# Fitting a helical minibinder to an acidic face of archease

A surface crowded with carboxylates is awkward to bind: each is well solvated, and a partner that displaces the water has to offer something in return. This site on archease from Methanopyrus kandleri posed that problem, with acidic side chains strung along a helix and a nearby strand, beside a small hydrophobic patch.

Target sequence: MPWEEIEHTADAAFRVWADTPEDLLVEAAKALFDLITDLDAVEPEEEVEIEAEGGDLVELLHDWLEEIHFRHEIDGMLFSDFEVKELKKEEGWKVRGVARGEPYDPDRHPFHTEVKAVTYHNMKVEREDGRWVAEYVVDL

Starting 66-residue binder: ESLIARIIKIILRKLLPILYDMLEKYEAMGENKNETEEERRQRHHINKTLKHMIYIAEYLLRILSQ

A model of the two together, with the target as the first chain:
């Protein structure tokens, strides 16, 4: 084959939308893990508790995604289902939820994209046409 | 048990109290009424990093102690 890969850092970007901030957090996490793996290949058998906070919804979204990504990396788990249990706005935003999945198994999970970081780059959370919309970028 | 595993456990056991002391200090700083929004964001970032380092250290100690 007359080609070669040259070394570089690639990024991936997402746009997600939902009717509520809770569902927006859920859809954002699903987008991330569909990139990392194939959501349909991961059984939501084991549950990991996720807590996050932020002074605004952008900080909250970043904190939420970063915490899930951290647990994926250190616990060696792939996630395919996400649920927000409680979302509060007091002096800032706080969320409690769960990520559900299973330990990584190379025989059952042949698709695996490494995500190095969830970034603040171009991250936004806005209301558009009566719904919540978020955009975010990850480093590969 | 390997020598490397024993050395790593010794290091982690010495490191953990330091990480917990730092986390306690930075959390207490959040009681400062004069904290700017930028200072709050920086403190949150530091606290989260410390919590992640503690999680990693405790996870490794559990694995190496099995």
């Amino acid at each position: 084959m007359p080609w070669e890969e040259i070394e570089h850092t690639a990024d991936a970007a997402f746009r997600v939308w939902a009717d509520t901030p809770e569902d927006l957090l859920v859809e954002a996490a699903k987008a991330l893990f569909d990139l990392i793996t194939d959501l349909d290949a991961v059984e939501p058998e084991e549950e990991v508790e996720i807590e996050a906070e932020g002074g605004d919804l952008v900080e909250l979204l970043h904190d939420w995604l970063e915490e899930i990504h951290f647990r994926h990396e250190i616990d060696g788990m792939l996630f395919s289902d996400f649920e927000v249990k409680e979302l509060k706005k007091e002096e800032g935003w706080k969320v409690r939820g769960v990520a559900r999945g299973e330990p990584y198994d190379p025989d059952r999970h042949p698709f695996h994209t490494e995500v190095k970081a969830v970034t603040y780059h171009n991250m936004k959370v806005e209301r558009e046409d009566g719904r919540w919309v978020a955009e975010y970028v990850v480093d590969l | 048990e390997s020598l490397i595993a024993r050395i790593i456990k010794i290091i982690l056991r010495k490191l953990l109290p330091i990480l917990y002391d730092m986390l306690e200090k930075y959390e207490a700083m959040g009681e400062n009424k004069n904290e700017t929004e930028e200072e709050r964001r920086q403190r949150h970032h530091i606290n989260k990093t410390l919590k992640h380092m503690i999680y990693i250290a405790e996870y490794l100690l559990r694995i190496l102690s099995q």

All structures and outcomes here were computed, so each verdict reflects a predicted interface rather than a measured affinity.

In the starting model, the binder's second helix made the contacts. At one end, its Arg40, Arg41 and His44 faced an acidic cluster of target Glu53, Glu59 and Asp63. In the middle, its Lys48 and His52 met target Asp63, Glu66 and Glu67. Farther along, its Tyr55, Ile56 and Tyr59 covered the patch formed by target Phe70 and Ile74. Each design was made from, and compared with, the best so far, called the parent sequence.

## The hydrophobic patch and the acidic cluster

The first swap, Y55E, reduced predicted binding. Binder Tyr55 had lain against target Phe70, Arg71, Ile74 and Asp75, hydrogen-bonding to Arg71 and Asp75. With glutamate, the binder could not be placed reliably. Losing the ring and bringing a negative charge near target Asp75 were both plausible costs.

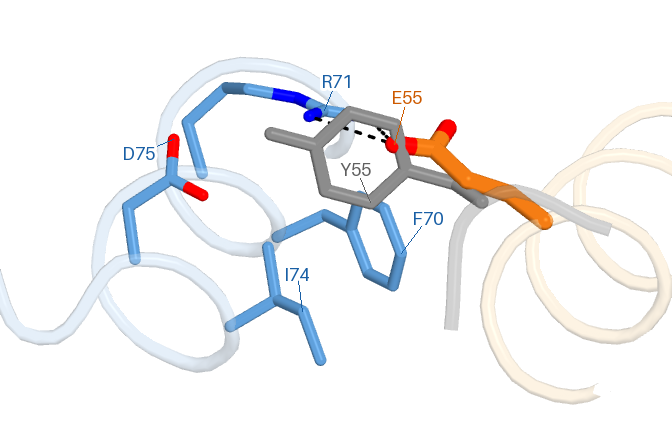
Y55E beside target Phe70, Arg71, Ile74 and Asp75, with the old side chain gray, the new one orange and target residues blue. Only one of the repeated predictions is pictured each time, with dashes for its possible hydrogen bonds; the text counts only contacts that most of the models share.

Pairing H44Q with Y59M left predicted binding essentially unchanged, so neither was kept. Binder His44 had hydrogen-bonded to target Glu53 and Asp63, whereas glutamine reached the backbone of target Glu53 and Glu59. Methionine took over the tyrosine's contact with target Ile74. Elsewhere, binder Lys48 lost its salt bridge to target Glu66 while binder Lys33 found target Glu91, so gains and losses may have cancelled.

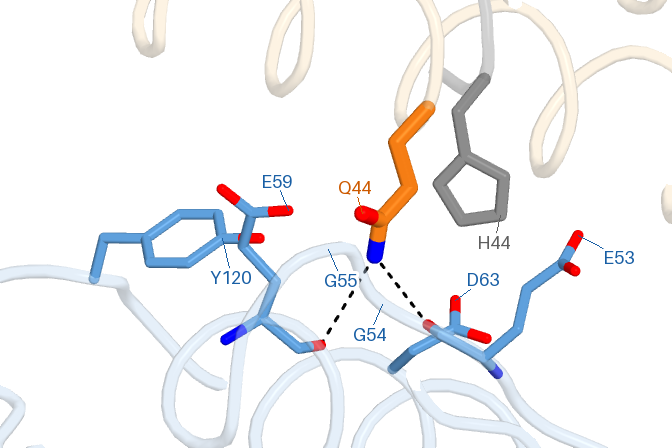
H44Q with target Glu53, Glu59, Asp63 and Tyr120.

With H44Y and H52R, predicted binding was reduced. This removed both His44 and His52 from the binder, the latter having hydrogen-bonded to target Glu67 while leaning on Phe70. The larger replacements may have fitted poorly, but there was no trustworthy model of the complex to check.

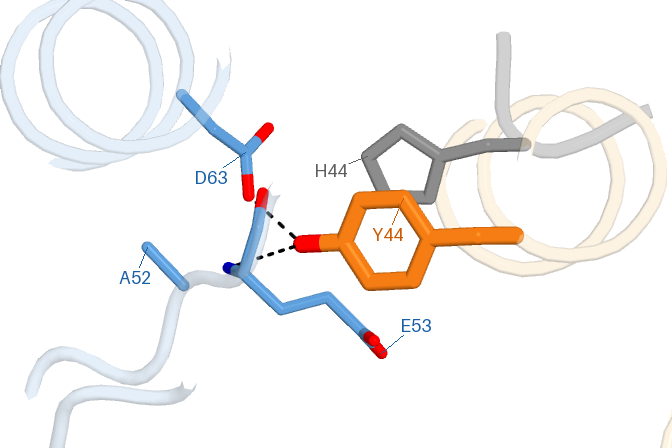
H44Y near target Ala52, Glu53 and Asp63.

The design carrying H44R and K48H showed reduced predicted binding. Binder Arg44 formed salt bridges with target Glu53 and Glu59, while His48 offered hydrogen bonds to target Asp63 and Glu66 in place of lysine's salt bridges. A mostly neutral histidine probably compensated those acids less well, although the swaps were not tested apart.

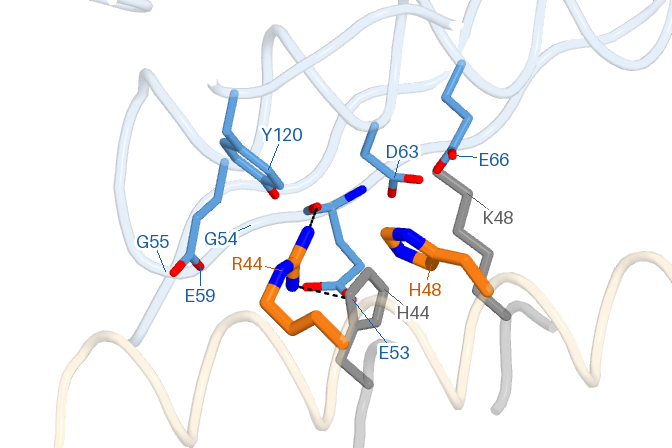
H44R and K48H among target Glu53, Glu59, Asp63 and Glu66.

I56Y, on its own, sharply reduced predicted binding. Binder Ile56 had nestled against target Phe70 and Ile74, and the tyrosine version found no convincing placement. The likeliest reading was that a long ring with a polar tip did not fit that space.

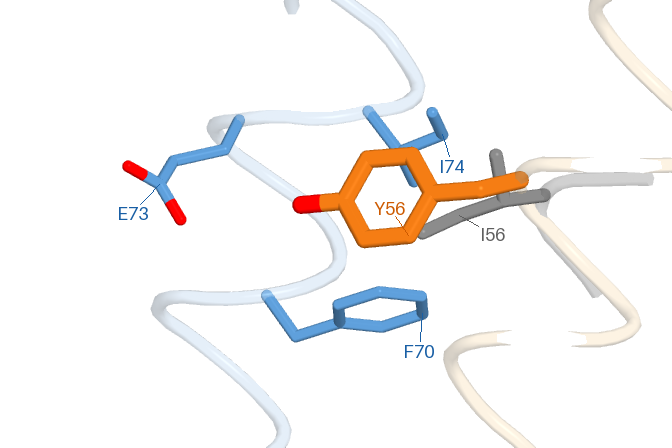
I56Y next to target Phe70, Glu73 and Ile74.

Combining H44N and H52L brought a large reduction in predicted binding, and the bound arrangement became uncertain. Asparagine may have been too short to span target Glu53 and Asp63, and leucine's side chain could not hydrogen-bond to target Glu67. Either might have been responsible.

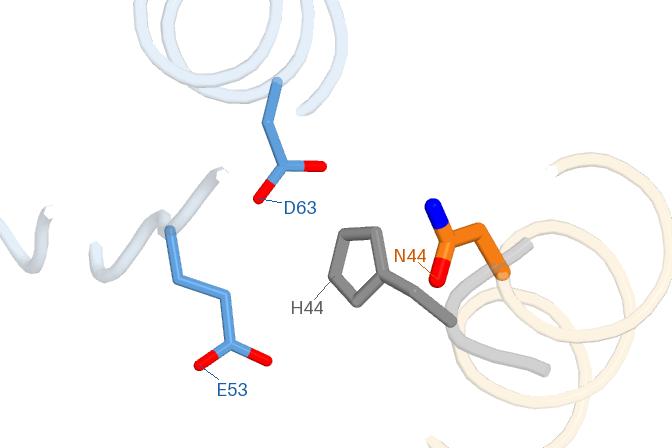
H44N with target Glu53 and Asp63.

Predicted binding was reduced by the next swap, Y55H. Histidine still touched target Phe70, Arg71 and Ile74 and hydrogen-bonded to Asp75, but the hydrogen bond to Arg71 disappeared, and binder Tyr59 came away from target Ile74. A smaller ring apparently did only part of tyrosine's job.

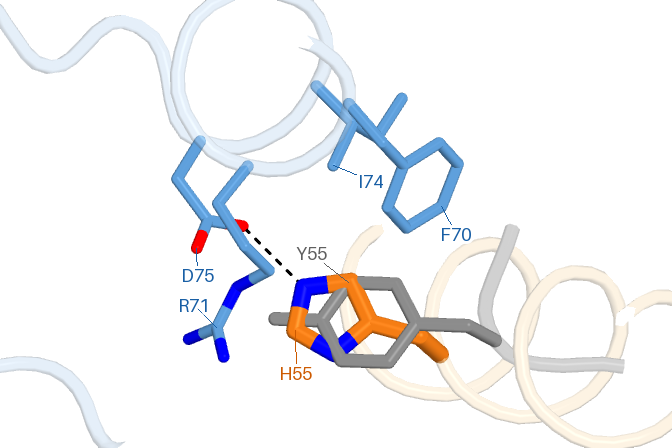
Y55H beside target Phe70, Arg71, Ile74 and Asp75.

When Y55Q and Y59V came together, predicted binding was greatly reduced. Both tyrosines had rested on the target's hydrophobic patch, and a flexible amide and a short valine presumably covered it poorly. No dependable structure emerged to confirm this.

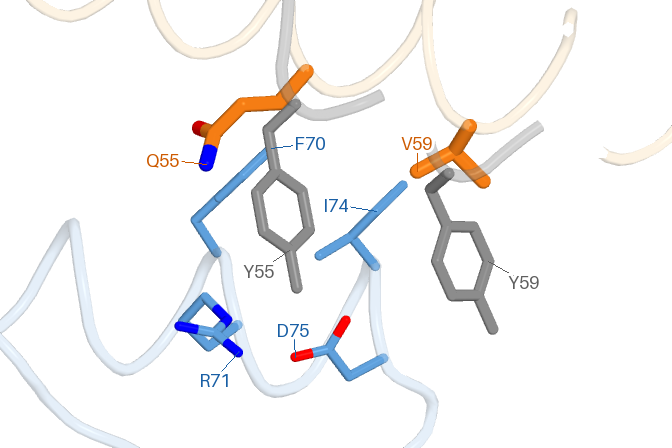
Y55Q and Y59V with target Phe70, Arg71, Ile74 and Asp75.

## The rim of the patch and the central acids

L60I left predicted binding about the same, and the starting binder remained the parent sequence. Neither side chain at this second-helix position engaged the target consistently. The salt bridge from binder Arg41 to target Glu59 dropped out, at no evident cost.

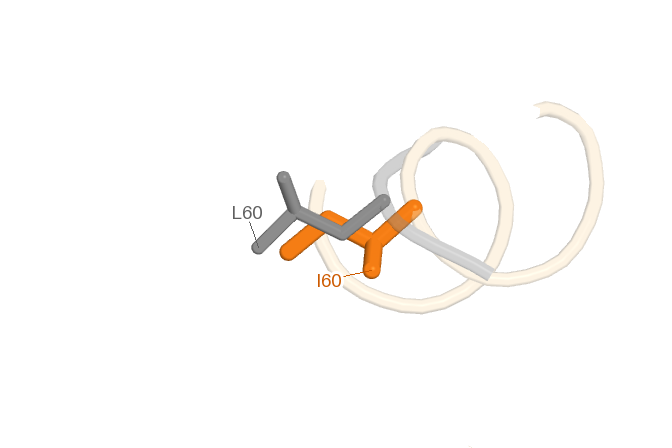
L60I, with no target residue near enough to draw.

E1S together with Y59K improved predicted binding, and this design became the parent sequence. Binder Lys59 kept the tyrosine's contact with target Ile74 and added a salt bridge to Asp75. Lysine seemed suited to this rim, having a hydrocarbon stem for the patch and a charged tip for the acid beside it. The binder's N-terminal residue made no lasting contact before or after, but removing its negative charge could also have helped.

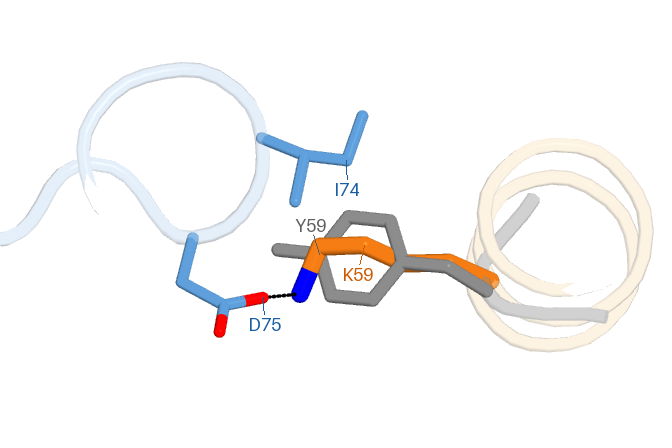
Y59K beside target Ile74 and Asp75.

On that background, K48Y with K59M greatly reduced predicted binding. The swaps removed the charges that had paired with target Asp63 and Glu66 in the centre and Asp75 at the rim, and the binder's position became unreliable. Methionine had been tolerated at binder position 59 earlier, which cast some suspicion on Tyr48 without isolating it.

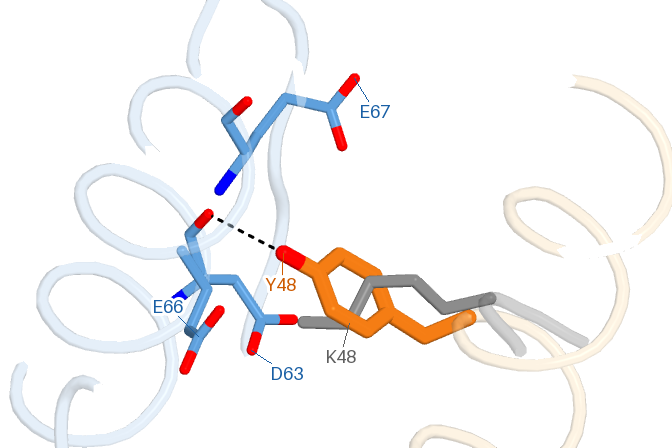
K48Y near target Asp63, Glu66 and Glu67.

Y20K and K48R gave a design with reduced predicted binding. Binder position 20, on the first helix, had no stable target partner in either form. Binder Arg48 kept the salt bridge to target Asp63 but merely rested against Glu66, and binder His44 lost its hydrogen bond to target Glu53. The shape of the charged group may therefore have mattered.

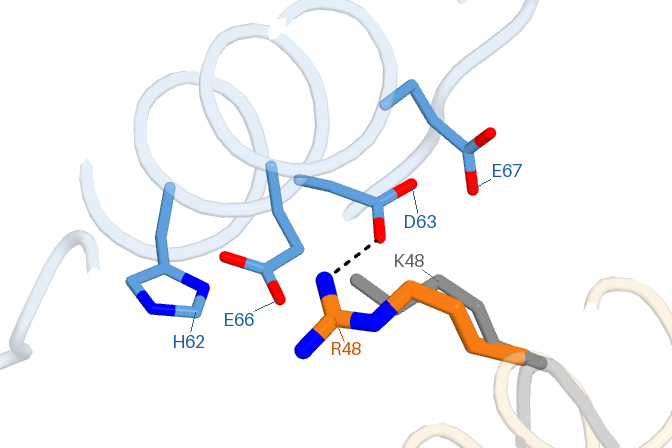
K48R with target His62, Asp63, Glu66 and Glu67.

## The supporting helix and the acidic stretch

K14L slightly improved predicted binding and was carried forward. Neither lysine nor leucine at this first-helix position held a contact with the target. Binder Arg41 stopped packing against target Glu59, which did not explain the gain.

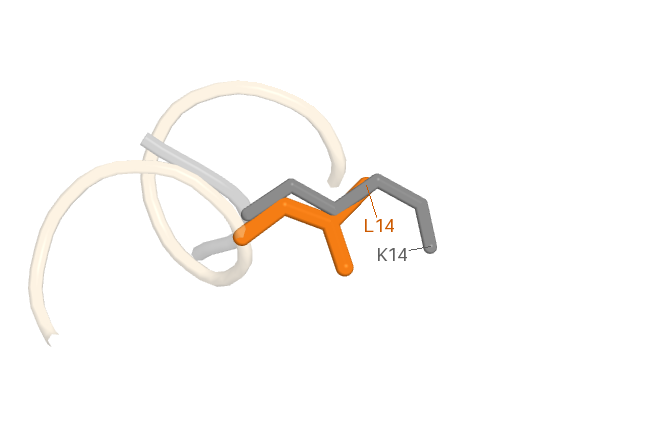
K14L, with no target residue within drawing range.

With K48R and K59H, predicted binding was strongly reduced. Binder Arg48 again failed to form a salt bridge with target Glu66, while binder His59 touched target Ile74 without pairing with Asp75. Binder Arg41 also lost its salt bridge to target Glu59, and His44 its hydrogen bond to target Glu53. Weaker charge pairing along the whole helix was a reasonable explanation.

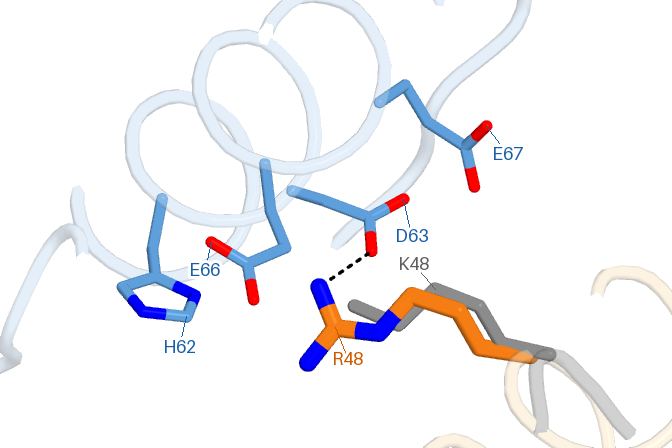
K48R alongside target His62, Asp63, Glu66 and Glu67.

D21A plus N47V improved predicted binding, and both entered the parent sequence. These positions, on the binder's first and second helices respectively, had no persistent target contacts before or after, though binder Arg41 settled back against target Glu59. Less negative charge or steadier helices might have contributed, but the contacts left the cause open.

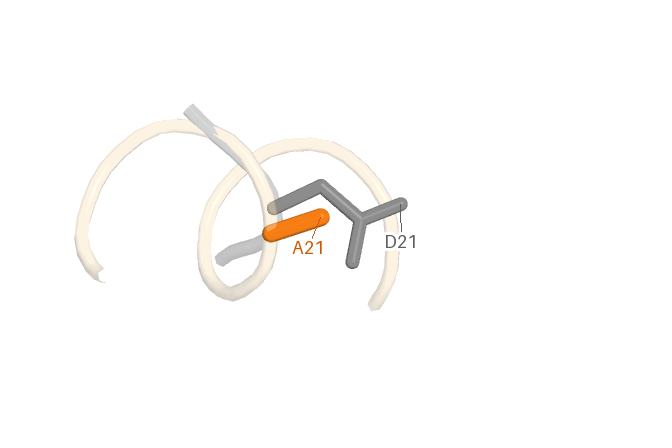
D21A, with no target residue close enough to show.

The single swap R41D reduced predicted binding by a wide margin. Where arginine had lain against target Glu59, aspartate set one carboxylate near another, and binder His44 lost its hydrogen bonds to target Glu53 and Asp63. Repulsion probably unsettled this end, outweighing new salt bridges from binder Lys33 and Lys48 to target Glu91 and Glu67, respectively.

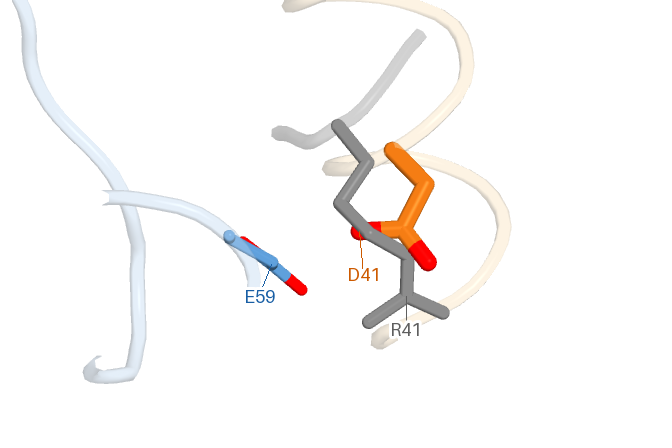
R41D beside target Glu59.

After I4M and L61I, predicted binding was effectively unchanged, and the parent sequence stood. These positions, one on each binder helix, formed no regular target contacts in either version. Binder Arg41 lost its packing against target Glu59 without apparent penalty.

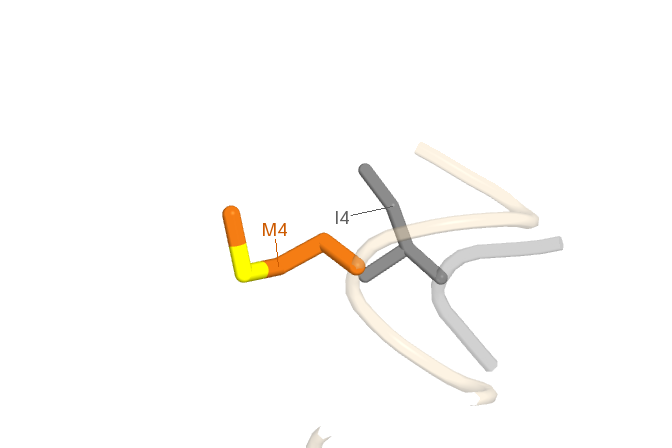
I4M, with no target residue near enough to include.

## The whole interface

The best design carried E1S, K14L, D21A, N47V and Y59K. Its predicted binding was greatly improved over the start, although its interface was modelled with only moderate confidence.

Final sequence: SSLIARIIKIILRLLLPILYAMLEKYEAMGENKNETEEERRQRHHIVKTLKHMIYIAEKLLRILSQ

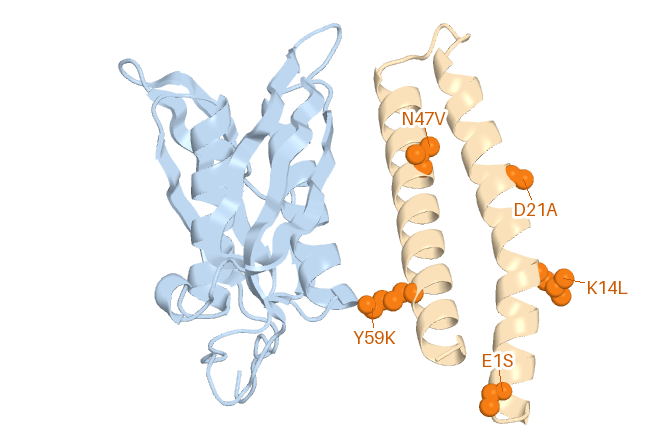
The final complex, with the target pale blue, the binder pale orange and side chains that differ from the start as orange spheres.

The predictions favored a helix that met the target's acids with positive and hydrogen-bonding side chains. On the binder, that meant Arg40 and Arg41 beside target Glu59, His44 between target Glu53 and Asp63, Lys48 between target Asp63 and Glu66, and His52 at target Glu67 and Phe70. Glutamine appeared tolerable at binder position 44, but positions 44, 48 and 52 were changed only in paired swaps, and Arg40 was never varied.

Over the hydrophobic patch, they favored binder Tyr55 for its ring and hydroxyl, a compact Ile56, and Lys59 reaching across target Ile74 to Asp75. Swaps away from the interface also accompanied gains, for less clear reasons. They disfavored acids at binder positions 41 and 55, a smaller ring at 55, tyrosine at 56, and every design that replaced Lys48, even with arginine.